# Mutations in a minibinder against a lipid-binding serum glycoprotein domain

The target is a lipid-binding serum glycoprotein C-terminal domain-containing protein from the NPAAA clade; the sequence used may be a single domain. Its site is a largely hydrophobic surface formed mainly by helices, with charged residues in nearby loops.

Target sequence: MIKVSLHEYVIQSASLVYFNAGKMQLIIDELPDQDILNTAEWRFIVPQLYKQYPNNNMQLDISVSSPPVIQVTYQDIGATISIDITIDVLKGGEVIPVACISVDISASCAAEIVGNNIAGRLRLQNLSTYLKWSKIGKLRVHLIQSLMSSVLKTVIIPYLNFQLKRGVMLPYIDGFGFQNTTILYTPPWIALCSDVSFIGDYYLNQQSPFVS

Starting 93-residue minibinder: DDDDDDDDDDDEKREKLAQYLAFFRTIIHIILKYIDDEDDVKALKKYFKKAFFKVVDENNLDIVFSEKELEKLFDEMFDALEDAWRRRLRRRR

Co-folded model of the target and the binder:
């Protein structure tokens, strides 16, 4: 019988290291088959941008604005992530930030054992979108939230669940494997409890038994 | 004809469709940067098509455009992004 426990602060600390290394930022300044992202293409979604900058190159600066918060509960692992999306206009060799939209996402993940695999299941708990600041006036935040919500609920969560349901195989080393594995949530800890036994691959290895 | 009085509304809906396609094009491009597996791209196409049709339905764009037209527009957009994704993947190897 083996018990392996992971404190939520281990996950939080790894996330903090990644955050502090500046690896939670993405700048989008071009699209395939168009070399340039342009304000005219966004005139319905952000009409105030088009009014002030009717035909300018632009970029989206997408960054996590604070270290993600991780919390183990009695049922799952919760995460809260805040993302800033800054709209930049590219004009005369300058990058001009003109607006920032903040997105707060709360999600939870439950781990489960399916056969010989550890799998996960994500749920969206909350999505909140608001205008953080703007130099171009009010934006259509409710439209932006609706579009973001549709993508998050219909694409991102189902895709991540598609990947998490594949799971990862429990460790198997030289004929030893995990059996009767369970996941325990004892905040602030998540634990994997399992028996470890010789199970061998007799299904395939019966052709070369104890020769020697 | 009385149906001709809807032409301005139809033009607004065509403009909305074009903008939603631009939004989806941007988001698909962002996500595909982190994808290396063709099976994942196939799954994403299915999920994004579902999201696109939800936005179409919520904004009543399906009154102006047939389902076949909308699917063709989406597929053309996604297939172009998938082709660009394959070119980037080959360059990284």
């Amino acid at each position: 019988m083996i018990k392996v426990s992971l404190h939520e602060y281990v996950i939080q600390s790894a996330s903090l290291v990644y955050f502090n290394a500046g690896k939670m930022q993405l700048i989008i300044d071009e699209l395939p088959d168009q070399d340039i992202l342009n304000t005219a293409e966004w005139r319905f979604i952000v009409p105030q941008l088009y009014k002030q900058y009717p035909n300018n190159n632009m970029q989206l600066d997408i960054s996590v604005s604070s270290p993600p918060v991780i919390q183990v509960t009695y049922q799952d692992i919760g995460a809260t992530i805040s993302i800033d999306i800054t709209i930049d206009v590219l004009k005369g060799g300058e990058v001009i930030p003109v607006a920032c939209i903040s997105v707060d996402i709360s999600a939870s993940c439950a781990a489960e054992i399916v056969g010989n695999n550890i799998a996960g299941r994500l749920r969206l708990q909350n999505l909140s979108t608001y205008l953080k600041w703007s130099k171009i006036g009010k934006l259509r935040v409710h439209l932006i939230q609706s579009l973001m919500s549709s993508v998050l609920k219909t694409v991102i969560i189902p895709y991540l669940n598609f990947q998490l349901k594949r799971g990862v195989m429990l460790p198997y080393i030289d004929g030893f494997g995990f059996q009767n594995t369970t996941i325990l949530y004892t905040p602030p800890w998540i634990a994997l409890c399992s028996d470890v036994s010789f199970i061998g691959d007799y299904y395939l290895n019966q052709q070369s038994p104890f020769v020697s | 004809d009385d149906d001709d009085d809807d032409d301005d509304d139809d033009d607004e809906k065509r403009e909305k469709l074009a903008q939603y396609l631009a939004f989806f094009r941007t988001i698909i491009h962002i996500i595909l940067k982190y994808i290396d597996d063709e099976d994942d791209v196939k799954a994403l196409k299915k999920y994004f098509k579902k999201a696109f049709f939800k936005v179409v339905d919520e904004n009543n764009l399906d009154i102006v455009f047939s389902e076949k037209e909308l699917e063709k527009l989406f597929d053309e957009m996604f297939d172009a992004l998938e082709d660009a994704w394959r070119r980037r993947l080959r360059r990284r190897r």

Binder helix 1 initially lies against target Trp42, Phe44, Leu147 and Val151, helix 2 covers target Thr154, Val155 and Tyr159, and helix 3 reaches target Pro32 and Asp33. All structures and binding outcomes here are computed, not measured. Each mutant is made from and compared with the reference, the best design so far.

## 1. F24R+A51S

Predicted binding is weaker for F24R+A51S. The binder shifts: its Arg24 meets target Val155 whereas Phe24 met Val151, and its Ser51 adds a hydrogen bond to the backbone of target Thr154. Placing a charge among valines may cost more than this bond returns.

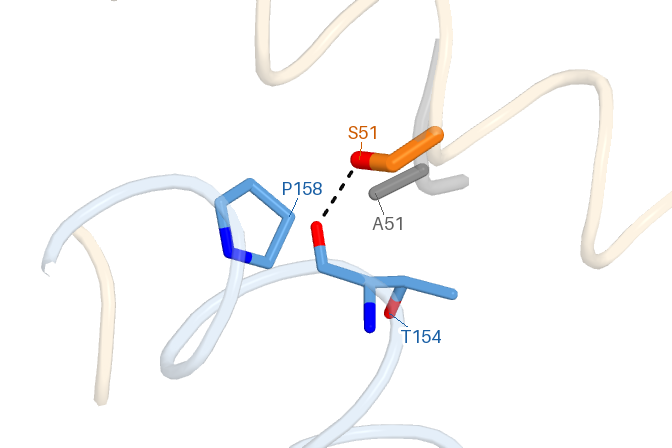
A51S near target Thr154 and Pro158, with the old binder overlaid on the new pose (old side chain gray, new orange, target blue). Here and below, any dashes link polar atoms that lie close in one sampled model; some don't hold up in repeat predictions, and the text doesn't count them.

## 2. T26I+R87L

T26I+R87L is predicted to bind more tightly and becomes the reference. Binder Ile26 rests against target Trp42, which threonine only grazed, while Leu87 gives up a salt bridge to target Asp33. Better hydrophobic packing plausibly outweighs that loss, although neither mutation is tested alone.

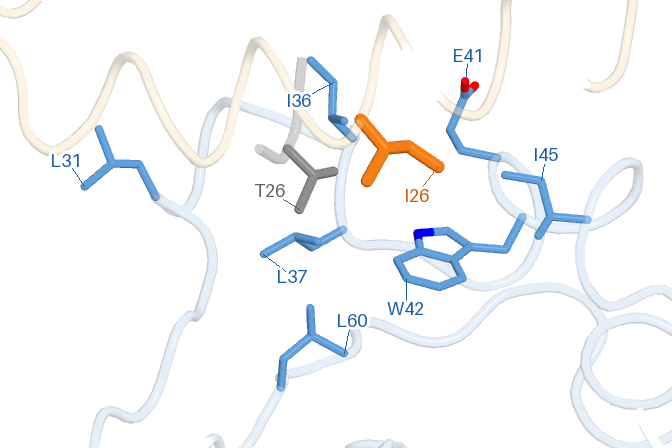
T26I among target Leu31, Ile36, Trp42 and Leu60.

## 3. Q19E+Y20I

Q19E+Y20I leaves predicted binding about the same and is not kept. Binder Glu19 trades a hydrogen bond to the backbone of target Phe44 for a salt bridge with Arg140. Binder Ile20 loses most of tyrosine's contact with target Leu147, so gains and losses may cancel.

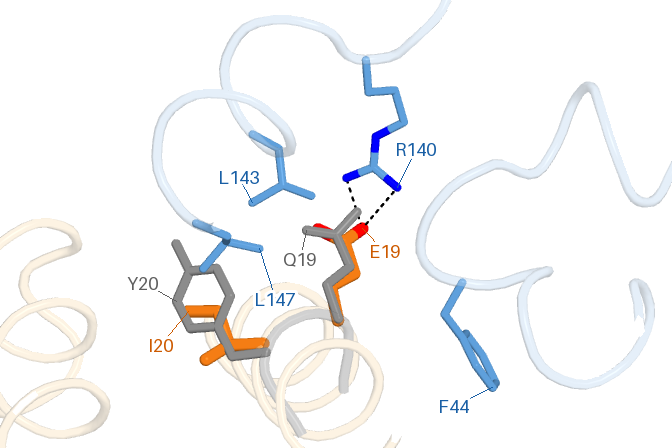
Q19E+Y20I with target Phe44, Arg140, Leu143 and Leu147.

## 4. Y20V+R25H+A51E

With Y20V+R25H+A51E, predicted binding is much weaker. In the reference, binder Tyr20 contacts target Leu147, binder Arg25 pairs with target Glu41, and binder Ala51 sits against target Thr154. The mutant cannot be placed reliably, so disruption of these contacts is only a conjecture.

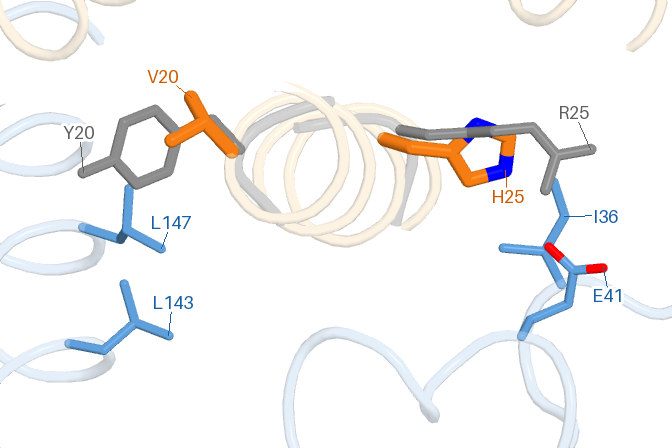
Y20V+R25H superimposed on the reference pose, near target Ile36, Glu41, Leu143 and Leu147.

## 5. I35Y+F48W

I35Y+F48W is predicted to bind far more weakly. Binder Tyr35 replaces packing against target Tyr159 with a hydrogen bond, and binder Trp48 keeps target Val155 but loses Val151. The pose moves and binder Phe24 also leaves that valine, suggesting that the added bulk fits poorly.

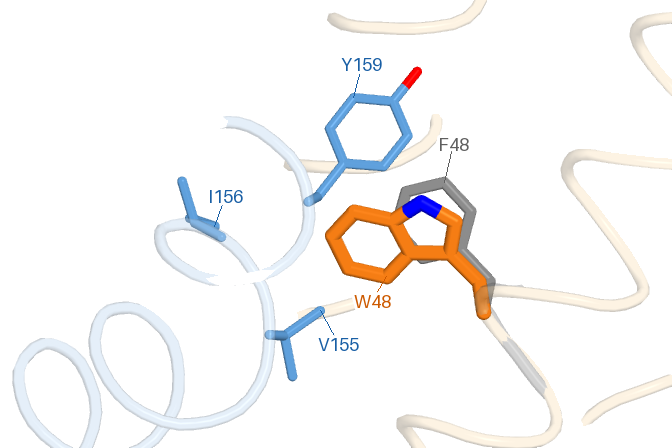
F48W near target Val155, Ile156 and Tyr159, with the old binder overlaid on the new pose.

## 6. D39E+Y47F+F48W

Much weaker binding is predicted for D39E+Y47F+F48W. Binder position 39 still has no stable partner, Phe47 additionally reaches target Phe162, and binder Trp48 retains target Val151 and Val155. However, binder Phe24, Ile27 and Val55 lose hydrophobic contacts. Trp48, shared with mutant 5, may be displacing them.

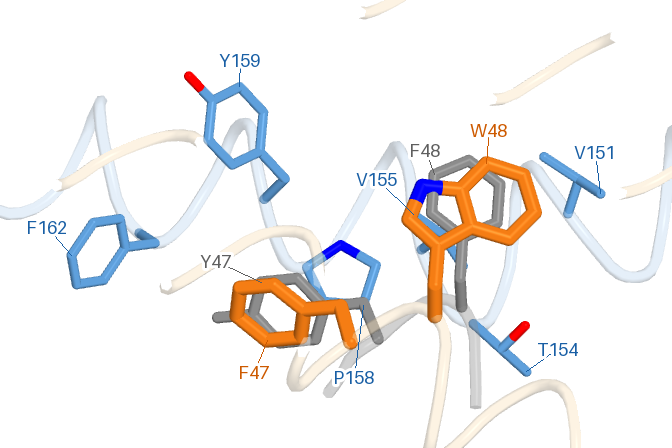
Y47F+F48W with target Val151, Val155, Tyr159 and Phe162.

## 7. E15I+Q19E+A22I

Predicted binding is stronger with E15I+Q19E+A22I, which becomes the reference. In a shifted pose, binder position 15, previously almost free, covers target Phe44 and Ile45. Binder Glu19 exchanges its predecessor's hydrogen bond for a salt bridge to target Arg140, and position 22 moves from target Phe44 and Ile45 to Ile36 and Trp42. The isoleucines seem suited to this nonpolar patch, but the individual contributions are unresolved.

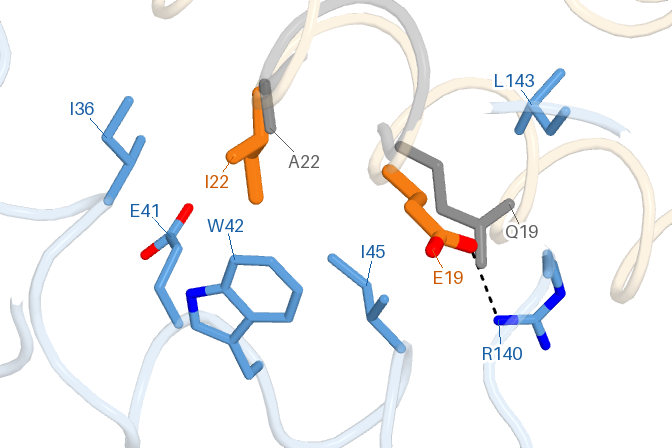
Q19E+A22I near target Ile36, Trp42, Ile45 and Arg140, with the old binder overlaid on the new pose.

## 8. Y47L+K50I

Y47L+K50I is predicted to bind about equally well, so the reference stands. Binder Leu47 firms up a marginal contact with target Val155, while binder Ile50 touches target Thr154 as lysine did. Extra aliphatic character here appears to add little.

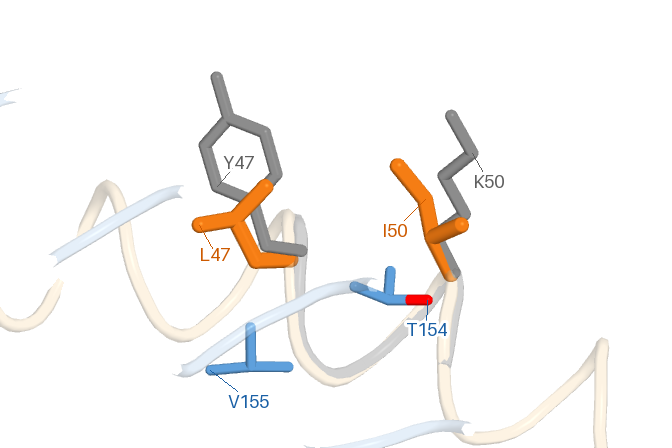
Y47L+K50I beside target Thr154 and Val155.

## 9. D40E+L61D

For D40E+L61D, predicted binding is much weaker. Binder Glu40 keeps the hydrogen bond to target Tyr159 and adds one to Gln163, but loses packing against the tyrosine. Binder Asp61 loses leucine's faint contact with target Leu143. These small changes do not readily explain the drop, though a new charge near that hydrophobic residue may be unfavorable.

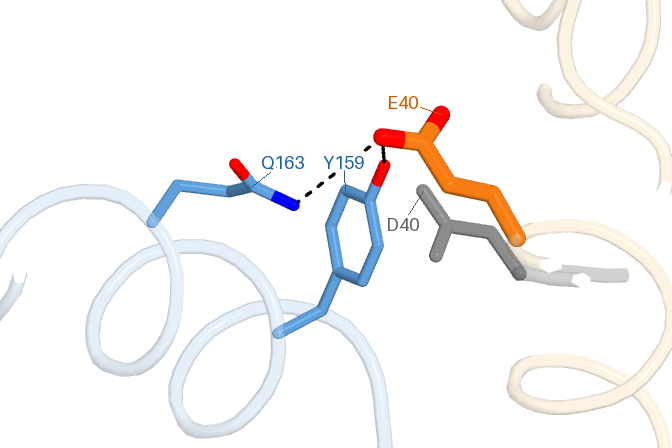
D40E with target Tyr159 and Gln163.

## 10. E12A+F24Y+I31V

Predicted binding is essentially unchanged by E12A+F24Y+I31V, which is not adopted. Binder Tyr24 preserves contact with target Leu147 and Val151, as binder Val31 does with target Ile156. Binder Ala12 loses a salt bridge to target Arg140, apparently a dispensable one.

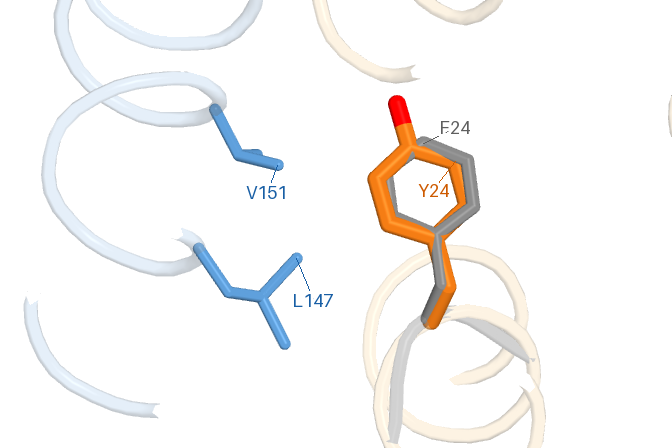
F24Y beside target Leu147 and Val151.

## 11. I31V+E58R

I31V+E58R is predicted to bind more weakly. Binder Val31 still meets target Ile156, but binder Arg58 loses glutamate's hydrogen bond to target Ser146. Because I31V is tolerated in mutant 10, E58R is the likelier cause.

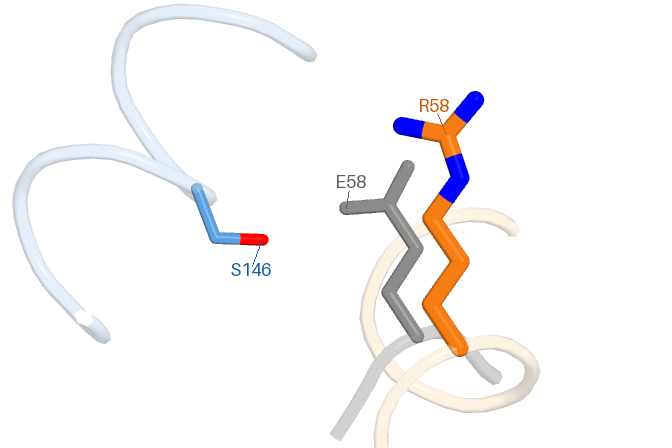
E58R near target Ser146.

## 12. I35V+V55M

Weaker binding is predicted for I35V+V55M. The shorter binder Val35 scarcely reaches target Tyr159, and position 55 switches from target Ser146 to Leu147. Binder Ile15 and Ala18 also leave target Ile45, so the cost may be spread across the interface.

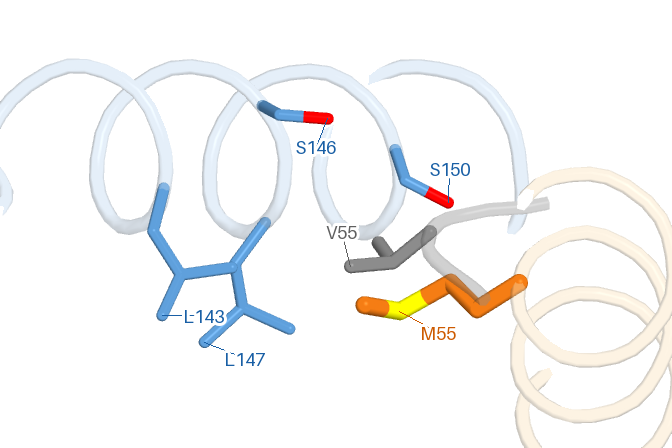
V55M among target Leu143, Ser146, Leu147 and Ser150.

## 13. E19Q+I22A+Y47L

E19Q+I22A+Y47L weakens predicted binding. Binder Gln19 lacks the salt bridge to target Arg140, and binder Ala22 keeps target Trp42 but loses Ile36. Binder Leu47 meets target Val155 as in the neutral mutant 8, which points to the helix 1 reversions as the probable cause.

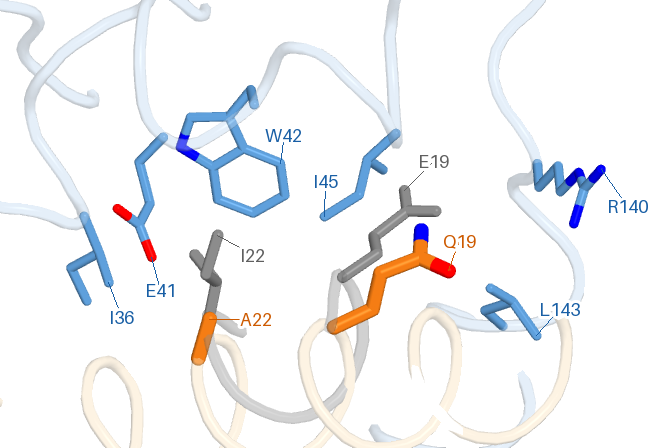
E19Q+I22A with target Ile36, Trp42, Ile45 and Arg140.

## 14. I15E+A51Q+A84I

I15E+A51Q+A84I is predicted to bind much more weakly. As the pose shifts, binder Glu15 loses target Ile45, and position 84 moves from target Pro32 to Leu31 and Ile36. Binder Ala51 nestled against target Ser150, Val151 and Thr154; glutamine instead contacts target Val155 and the Thr154 backbone. It may be too large for the original fit, although all three mutations could contribute.

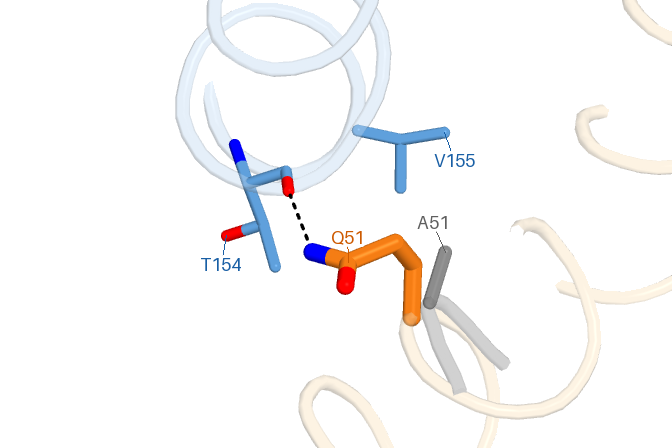
A51Q near target Thr154 and Val155, with the old binder overlaid on the new pose.

## 15. F23Y+I30V+A84G

F23Y+I30V+A84G makes little difference to predicted binding and is set aside. Binder Tyr23 retains target Trp42 and Ile144 and adds Leu147, while binder Val30 keeps target Leu26 and Ile28. Binder Gly84 largely releases target Pro32. The conserved helix 1 packing may explain the tolerance.

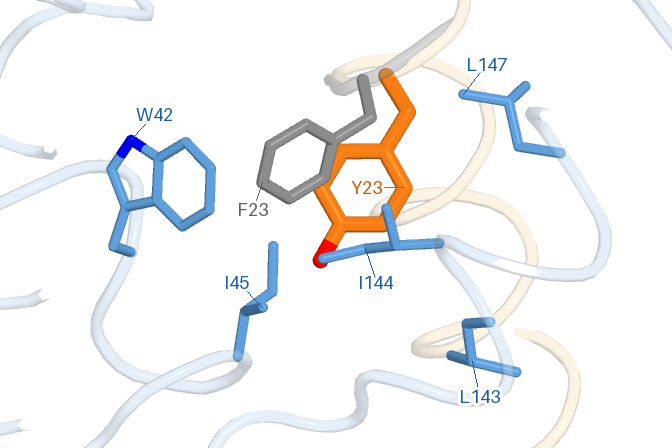
F23Y among target Trp42, Ile144 and Leu147.

## 16. I31W+D40N+E58A

Predicted binding is far weaker with I31W+D40N+E58A. Binder Trp31 extends beyond target Ile156 to Tyr159, but binder Asn40 no longer engages that tyrosine, and Ala58 loses the hydrogen bond to target Ser146. Lost polar anchors, crowding by tryptophan, or both may be responsible.

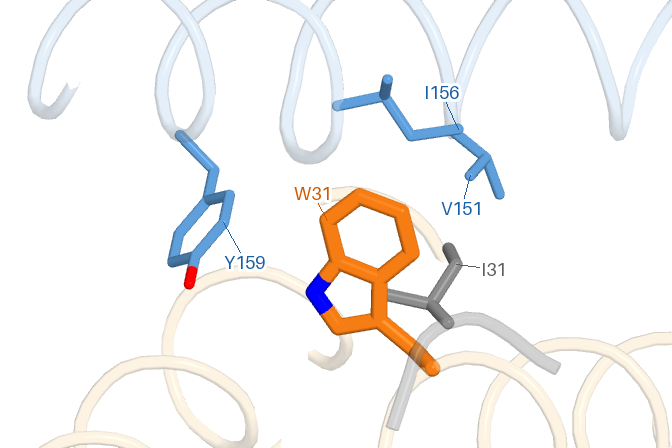
I31W with target Val151, Ile156 and Tyr159.

## 17. I15V+K16L+D40E

Comparable binding is predicted for I15V+K16L+D40E, leaving the reference in place. Binder Val15 keeps target Ile45 but not Phe44, and binder Leu16 meets target Leu143 as lysine did. Binder Glu40 preserves packing and hydrogen bonding with target Tyr159 and adds a bond to Gln163. Its tolerance here implicates L61D in mutant 9.

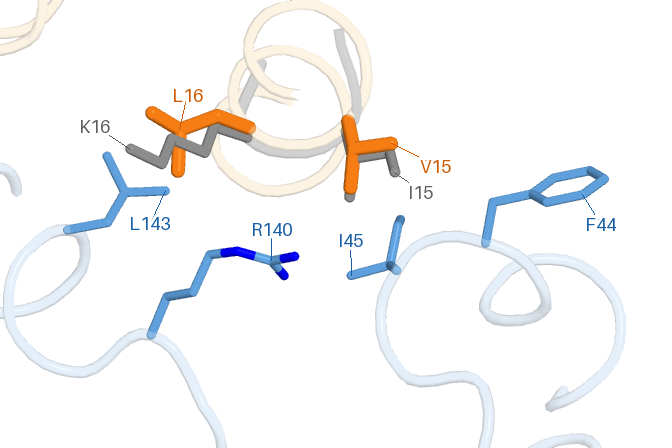
I15V+K16L near target Phe44, Ile45, Arg140 and Leu143.

## 18. E19L+H29K+A84L

E19L+H29K+A84L is predicted to bind far more weakly. Binder Leu19 abandons target Arg140 for Trp42, Leu143 and Leu147, while binder Phe23 loses target Trp42 and Ile144. Binder position 29 moves from target Leu31 to Leu26 and Ile28, and position 84 leaves target Pro32. The overall shift in pose may matter more than any single contact.

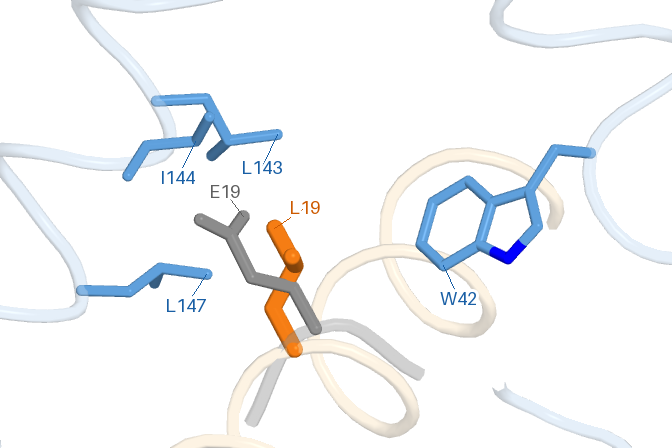
E19L near target Trp42, Leu143, Ile144 and Leu147, with the old binder overlaid on the new pose.

## Final design and target preferences

The best design is mutant 7, carrying E15I+Q19E+A22I+T26I+R87L. Its interface is confidently modelled, and its predicted binding is much stronger than that of the starting design.

Final sequence: DDDDDDDDDDDEKRIKLAEYLIFFRIIIHIILKYIDDEDDVKALKKYFKKAFFKVVDENNLDIVFSEKELEKLFDEMFDALEDAWRLRLRRRR

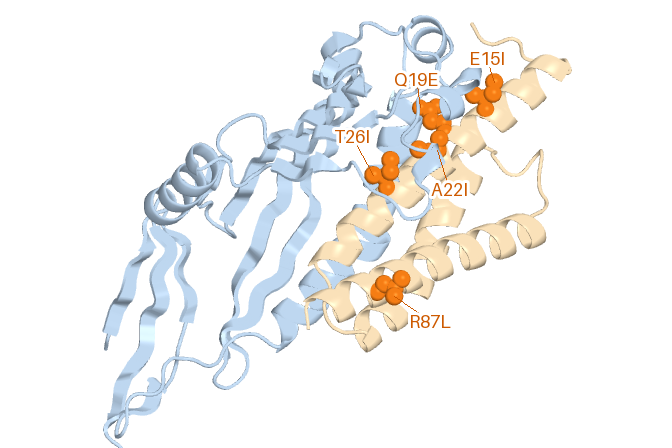
The final complex, with the target pale blue, the binder pale orange and side chains differing from the start as orange spheres.

The predictions favor a hydrophobic face along binder helix 1. Branched aliphatic side chains at positions 15, 22 and 26 cover target Ile36, Trp42, Phe44, Ile45 and Leu60. Phenylalanine or tyrosine suits binder positions 23 and 24, and isoleucine or valine suits 30 and 31. Acidic residues complete the interface: binder Glu19 faces target Arg140, binder Glu58 faces target Ser146, and aspartate or glutamate at binder position 40 faces target Tyr159.

The predictions also favor keeping binder Ile35, Phe48 and the small Ala51. They disfavor tryptophan at binder positions 31 and 48, long side chains at 51, arginine at 24 or 58, and aspartate at 61, although each of these preferences is inferred from combined mutations.